# Fitting a Nanobody to a Nocardiaceae Thioesterase

How can a binder recognize a surface that is largely nonpolar and built mostly from loops? This site on a thioesterase family protein from Nocardiaceae mixes phenylalanines, prolines and aliphatic residues with scattered charges and backbone polar groups. A nanobody must cover the oily patches without stranding polar groups away from water.

Target sequence: MTVTTTTSHSATFEASWKSFDGIHGGLLVASMIRAAVDATGASPAAVSAHLDRPVPPGVAALTVDDVHGGRTVSCRVALADSATALVRLARDVGHTVRTTSSVEPASDDPSTLPRLEIPIDFVPFSQHLDIRPINAARPFAGGDSPEFDVWIRLLDNLDFTTTERSAVLLDALPPGLFATLTMPVAIPTVEFSAHFAPTTPSDSPWHRLRHRTVWATDTLCVDETELFTATGELAAQARQLRRILN

Starting nanobody: EVQLVESGGGLVQPGGSLRLSCAASGVTSSDYLMGWFRQAPGKGREFVATHGTISTGGRTNYADSVKGRFTISRDNAGNSVYLQMNSLRAEDTAVYYCLFGDPEKSWYFFGGMYWGQGTQVTVSS

This is the structural model for those sequences.
Amino acid sequence: MTVTTTTSHSATFEASWKSFDGIHGGLLVASMIRAAVDATGASPAAVSAHLDRPVPPGVAALTVDDVHGGRTVSCRVALADSATALVRLARDVGHTVRTTSSVEPASDDPSTLPRLEIPIDFVPFSQHLDIRPINAARPFAGGDSPEFDVWIRLLDNLDFTTTERSAVLLDALPPGLFATLTMPVAIPTVEFSAHFAPTTPSDSPWHRLRHRTVWATDTLCVDETELFTATGELAAQARQLRRILN
Amino acid sequence: EVQLVESGGGLVQPGGSLRLSCAASGVTSSDYLMGWFRQAPGKGREFVATHGTISTGGRTNYADSVKGRFTISRDNAGNSVYLQMNSLRAEDTAVYYCLFGDPEKSWYFFGGMYWGQGTQVTVSS
């Protein structure tokens, strides 16, 4: 019999963070990362999450178990009976030696671009975001490329750590495939994974987010996301498996 | 608020033609996704045709059942969409609904989509 430590945690999800069915998936992932950090004291490096059921607004229970490893620590996080994640953490992230993924600031200052005015009736969480498109792609416009490229910032993130903010932003955009469609289709996320890079501290709240559908069938698609700091450093990456509904 | 009014429905014999129109008021953009859906008695709402935004090339897309017979078009100002229906068949009988989608507001699917109240098309000998 192996003795393992299980720790209990909670998160309170405000109704303003609701998506279509339940709380925004990126915020759910951020809460699971927070529980893992609270349980281990280490820095998040990777998360792999399965999102099985909507989580309603209000208080939700989290458990952290199966804590093991040395310089890199692994744990399992359960969020109610609705989501689970494996989190990999580092006790020493070190310093950057090489990066091959960066972006030059190629567009104007984001403050000069128009902000999207997204109706919040069904997706209140968008009120927490300031999204300013860089490329011309728009959902359901029948374009050629399933890729969104935007400046983005959280409007109130005083309580988020860097990795928590990254998780929220990585899930902020709709499916890349929407840019090429000419009719509405629901494409919910069922699996989300992310990796977090160390970055130079910055005063700017702005990030650049590049988000694209890599492949799609008639029932499934995979989106790939890159998050860059205002100065063009890669902050995080994600991949999502989505179901295409009818 | 965006409001859509369809017109041009009616009774027509098989093989005949109709032209549906949909006019929008309350618009805040000139570059909408536009389309037509239909619903026959006892069935779900069915895709008919869409016209992409002008800024992305204005691609048209049609349900297989209407390809070659129906043509979607829109005016240059972006306030109206049309459906030319030729060679009509009994199975085209339905209430036809227009759709305008605001790409700037429809990022999360359910916002920025507007539907008309429908116009009846009846194909009967």

All structures and binding effects here are predictions and may be mistaken. Numbering runs sequentially along each chain, rather than by an antibody scheme. Each candidate carries substitutions in the nanobody and is compared with the parent sequence, the best design so far.

## T50Q and M113P

For binding to the target, T50Q with M113P is predicted to be harmful. In the parent sequence, Thr50 of CDR2 hydrogen-bonds to target Thr182, while Met113 of CDR3 lies against target Phe140 and Pro184. Longer glutamine may misplace the hydrogen bonds, and proline restricts the backbone, but the candidate has no reliable modelled pose to test either idea.

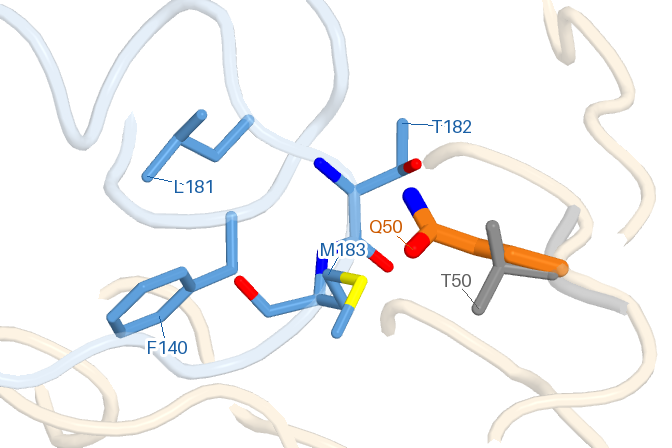
T50Q near target Phe140 and Thr182, overlaid on the parent pose, with the old side chain gray, the new one orange and target residues blue. In every panel, a dashed line is a polar contact in that particular model; the description keeps to bonds found in a majority of the models.

## L33V and W107M

Following L33V and W107M, predicted binding is reduced. Leu33 of CDR1 touches target Phe140 and Thr182. Trp107 of CDR3 sits in a pocket formed by target Leu116, Pro133, Arg138, Pro139, Phe148, Leu173 and Pro174. Flexible methionine may be a poor replacement for its broad ring, although the candidate's placement is uncertain.

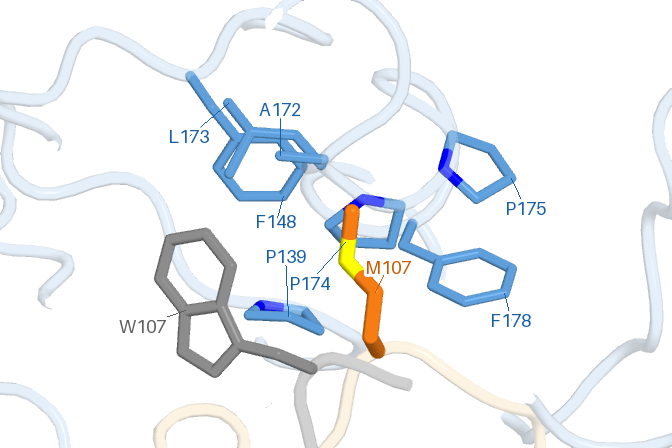
W107M overlaid on the parent pose, near target Pro139, Phe148 and Pro174.

## L33V and S106A

Introduce L33V and S106A, and the prediction is improved binding. Val33 keeps target Thr182 and exchanges Phe140 for Ala141. In CDR3, Ala106 retains serine's contact with target Phe140, plausibly benefiting from having no hydroxyl to bury. Because L33V is tolerated here, W107M is the likelier cause of the previous decline. This candidate becomes the parent sequence.

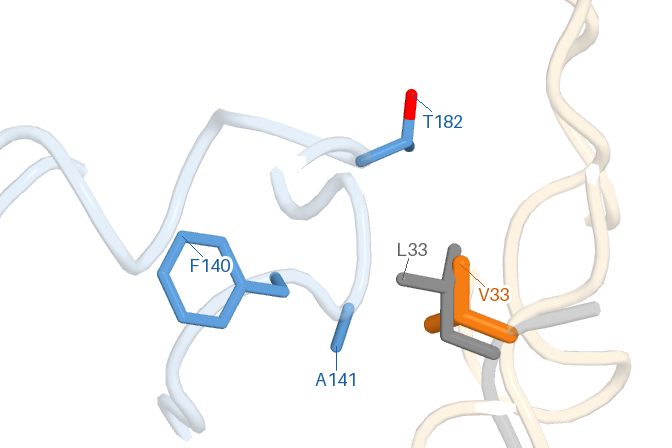
L33V beside target Phe140, Ala141 and Thr182.

## T53V, F109G and M113F

The binder is altered by T53V, F109G and M113F, and its predicted grip tightens greatly. Val53 of CDR2 still meets target Ala141. Phe109 of CDR3 rested on target Phe140, Phe178 and Pro184, which glycine only grazes. However, Phe113 spans target Phe140 and Pro184, where methionine had come to touch only Phe140, and the binder's Phe110 shifts from target Phe20 to Pro184.

Removing one ring may let the others settle, though no substitution can be credited alone. All three enter the parent sequence.

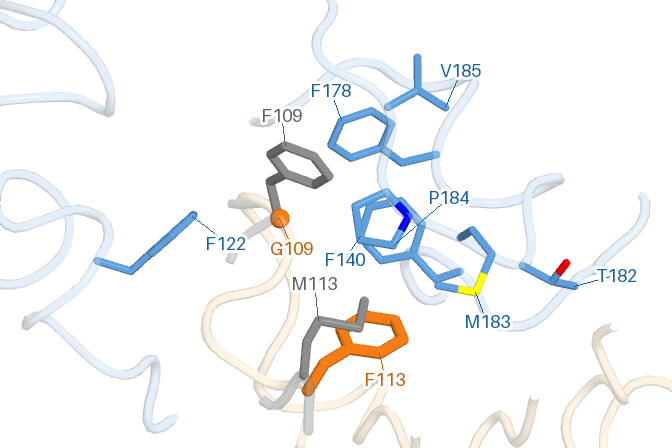
F109G and M113F among target Phe140, Phe178 and Pro184.

## R59K and Y108D

R59K with Y108D is predicted to be very harmful to binding. In CDR2, Lys59 trades arginine's hydrogen bonds to the backbone of target Gly142 and Thr180 for a salt bridge with Asp144. Tyr108 of CDR3 nestles among target Ile118, Val123, Phe125, Ser126 and Pro174, and hydrogen-bonds to the Ala172 backbone; aspartate keeps only Val123. A short, charged group in this mostly nonpolar pocket is probably the greater cost.

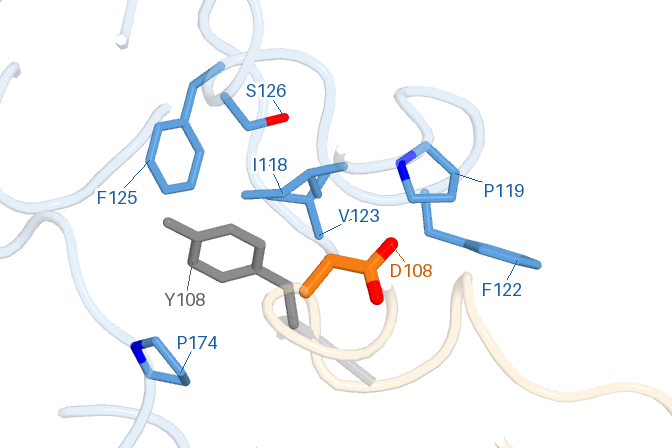
Y108D with target Ile118, Val123, Phe125 and Pro174.

## G109R and G111R

After G109R and G111R, computed binding is sharply reduced, and no dependable pose emerges. Both CDR3 glycines only brush the target, Gly109 near Phe140 and Pro184, and Gly111 near Pro119 and Phe122. Arginines would bring bulk and charge to these nonpolar surroundings and may also prevent the loop from bending as before.

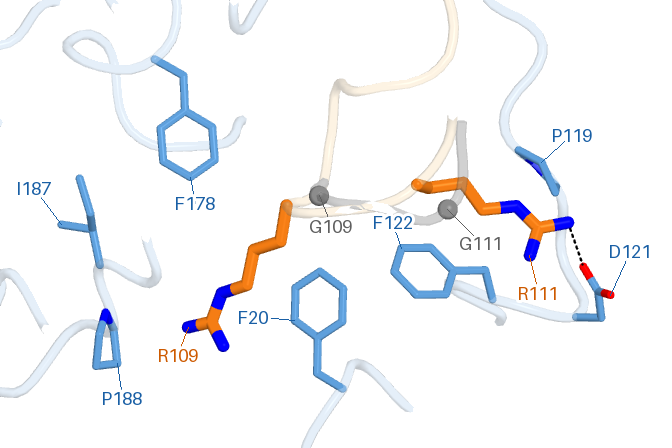
G109R and G111R near target Pro119, Phe122 and Phe178.

## E104D and K105R

Introduce E104D and K105R, and what you get is a predicted improvement in binding. Both conserve charge in CDR3. Asp104 preserves the salt bridge with target Arg138, while its packing moves from that residue to Leu116. Arg105 rests on target Pro119, as lysine did. The shorter acid may hold the ion pair more rigidly, but these similar contacts do not clearly explain the gain. Both substitutions join the parent sequence.

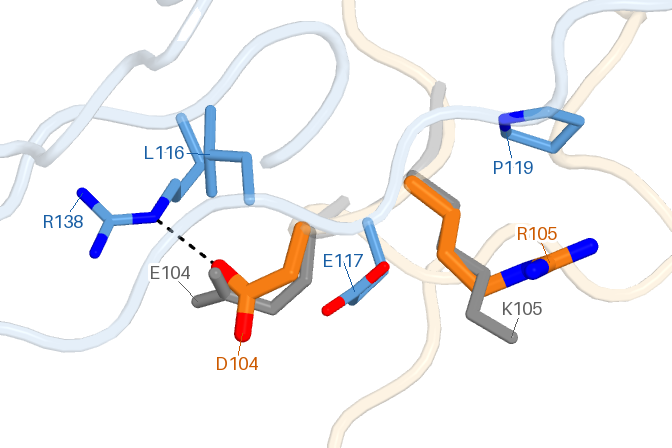
E104D and K105R alongside target Leu116, Pro119 and Arg138.

## F110P and G111A

With F110P and G111A, the binder's modelled grip is much loosened. Phe110 leans on target Pro184, which proline scarcely reaches. Ala111 gains contact with target Pro119 and Phe122, and the binder's Arg59 gains a salt bridge with target Asp144. These additions apparently cannot offset losing the aromatic ring and stiffening neighboring backbone positions.

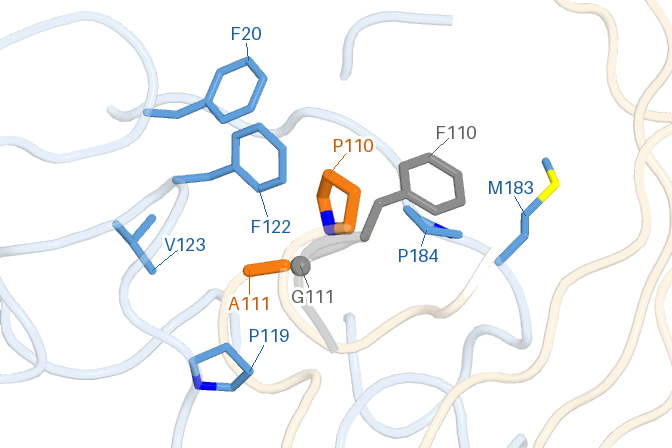
F110P and G111A near target Pro119, Phe122 and Pro184.

## D31N, P103L and F110P

For binding, the combination of D31N, P103L and F110P is predicted to be strongly harmful. Asn31 of CDR1 skims target Arg138, where aspartate had no lasting contact. In CDR3, Leu103 extends proline's contact with target Arg138 to Phe140 and Ala141, while Pro110 leaves target Pro184 for Phe20. Meanwhile, the binder's Val33, Thr56 and Arg59 lose contacts with target Thr182, Gly143 and Thr180, respectively, suggesting a disturbed fit beyond CDR3.

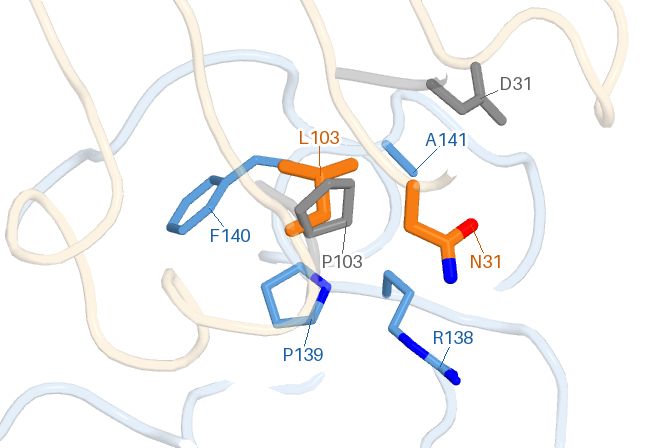
P103L and D31N with target Arg138, Phe140 and Ala141.

## S55N and F110P

Following S55N and F110P, binding is expected to be reduced. Neither serine nor asparagine at position 55 of CDR2 steadily engages the target. Pro110 touches target Phe20 and Phe122 instead of Pro184. The decline therefore more plausibly comes from losing Phe110, whose contacts proline does not reproduce.

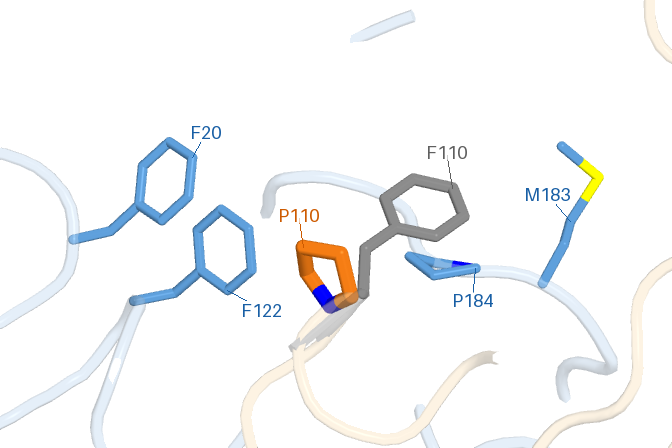
F110P among target Phe20, Phe122 and Pro184.

## T56P, A106N and W107R

Make T56P, A106N and W107R, and the prediction is a steep decline in binding, with no trustworthy pose. Thr56 of CDR2 hydrogen-bonds to the backbone of target Ala141, and proline has no hydrogen to donate. Asn106 would put a polar amide by target Phe140, and Arg107 a positive charge in the tryptophan pocket beside target Arg138. Any of these could contribute.

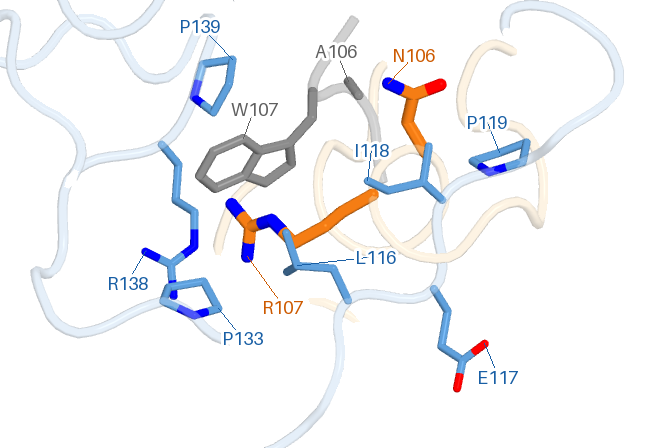
W107R and A106N overlaid on the parent pose, near target Leu116, Arg138 and Pro139.

## W107F, Y108F and G109L

The binder receives W107F, Y108F and G109L, and its predicted grip loosens greatly. The pose is unresolved, so explanations rest on the parent sequence. Phe107 offers less surface than tryptophan, Phe108 lacks the hydroxyl that probably bonds to target Ala172, and Leu109 adds bulk near target Phe140 and Pro184. Keeping these positions hydrophobic is apparently not enough.

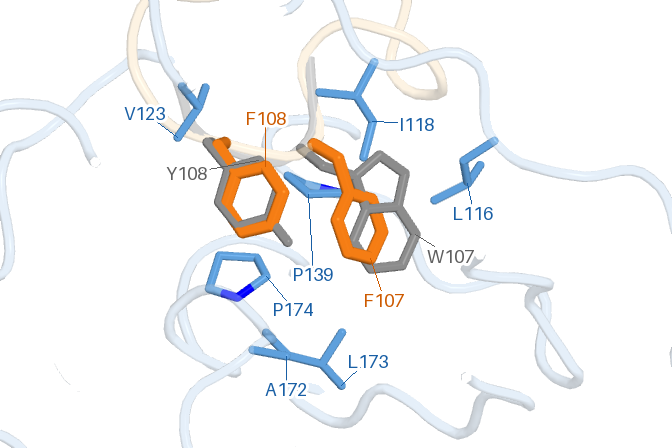
W107F and Y108F with target Ile118, Pro139, Ala172 and Pro174.

## P103L and F110P

P103L with F110P is computed to be very harmful to binding. Leu103 abandons target Arg138 for Phe140 and Ala141, Pro110 moves from target Pro184 to Phe20, and the binder's Thr56 loses target Gly143. The large decline recurs without D31N, so that substitution is not needed to produce it.

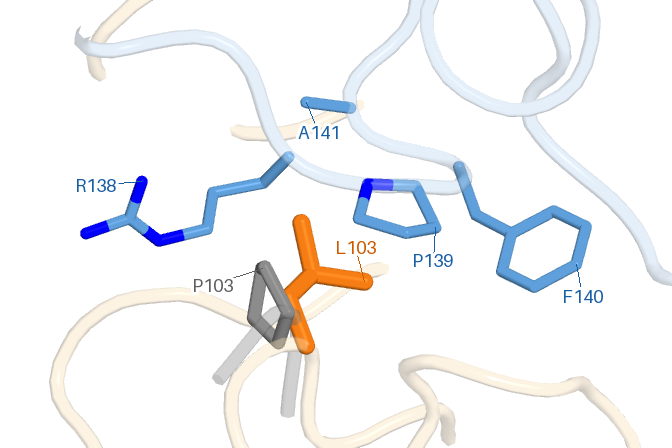
P103L beside target Arg138, Phe140 and Ala141.

## S55N and P103L

Following S55N and P103L, predicted binding is greatly reduced. Asn55 again has no stable contact. Leu103 touches target Arg138, Phe140 and Ala141, yet the binder's Val33 loses target Thr182, and its Thr56 loses both Gly143 and the hydrogen bond to Ala141. Every candidate containing P103L fares badly and loses a Thr56 contact, suggesting that proline helps shape CDR3 or that leucine displaces the neighboring loops.

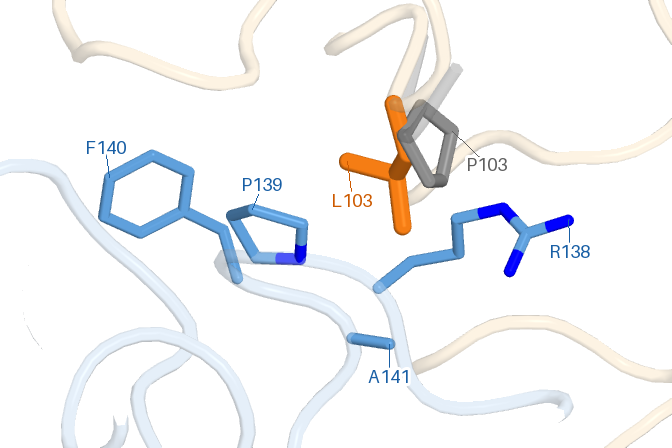
P103L with target Arg138, Pro139, Phe140 and Ala141.

## T50L, G109L and F113W

Introduce T50L, G109L and F113W, and the model predicts a large decline in binding, without a settled pose. Leu50 cannot make threonine's side-chain hydrogen bond to target Thr182. Leu109 and Trp113 both add volume near target Phe140 and Pro184, and may crowd each other.

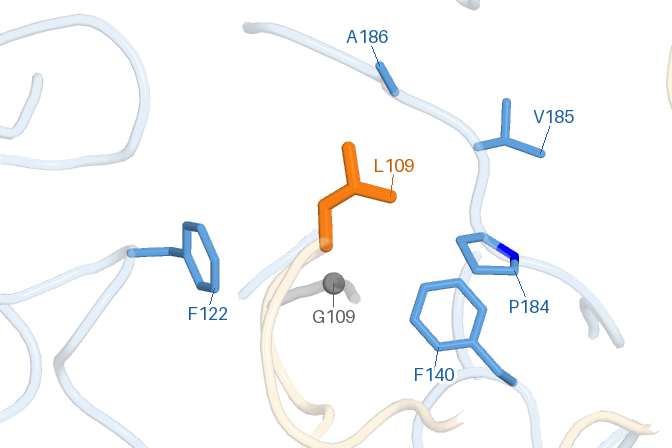
G109L near target Phe122, Phe140 and Pro184.

## What the target asks of a binder

The best design carries L33V, T53V, E104D, K105R, S106A, F109G and M113F. It has a confidently modelled interface and is predicted to bind far better than the starting nanobody.

Final sequence: EVQLVESGGGLVQPGGSLRLSCAASGVTSSDYVMGWFRQAPGKGREFVATHGVISTGGRTNYADSVKGRFTISRDNAGNSVYLQMNSLRAEDTAVYYCLFGDPDRAWYGFGGFYWGQGTQVTVSS

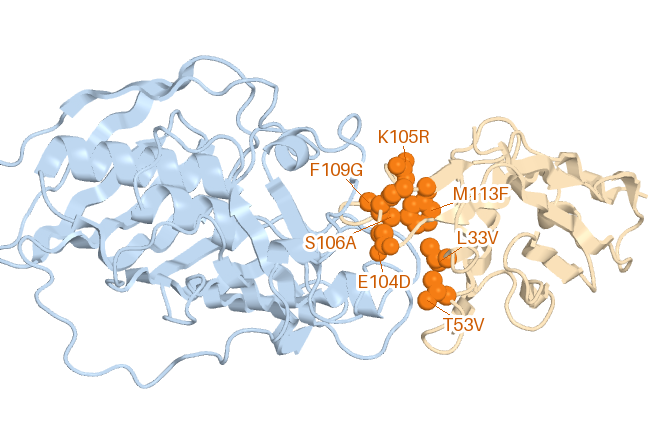
The final complex, with the target pale blue, the binder pale orange and side chains that differ from the start as orange spheres.

The predictions favor an aromatic core in CDR3: Trp107 in the pocket by target Pro139 and Phe148, Tyr108 reaching the Ala172 backbone, Phe110 on Pro184, and Phe113 across Phe140 and Pro184. Around it, they favor compact nonpolar residues at binder positions 33, 53 and 106, proline at 103, and glycines at 109 and 111.

The preferred polar contacts pair the binder's Asp104 with target Arg138, Thr50 with target Thr182, and Thr56 and Arg59 with the target backbone. Arg105 lies against target Pro119.

Because substitutions come in groups, individual preferences remain inferences. The predictions argue against shrinking the aromatic core, putting charges in its pockets, removing the threonine hydrogen bonds, and exchanging Pro103 or the glycines for larger residues merely to add contact.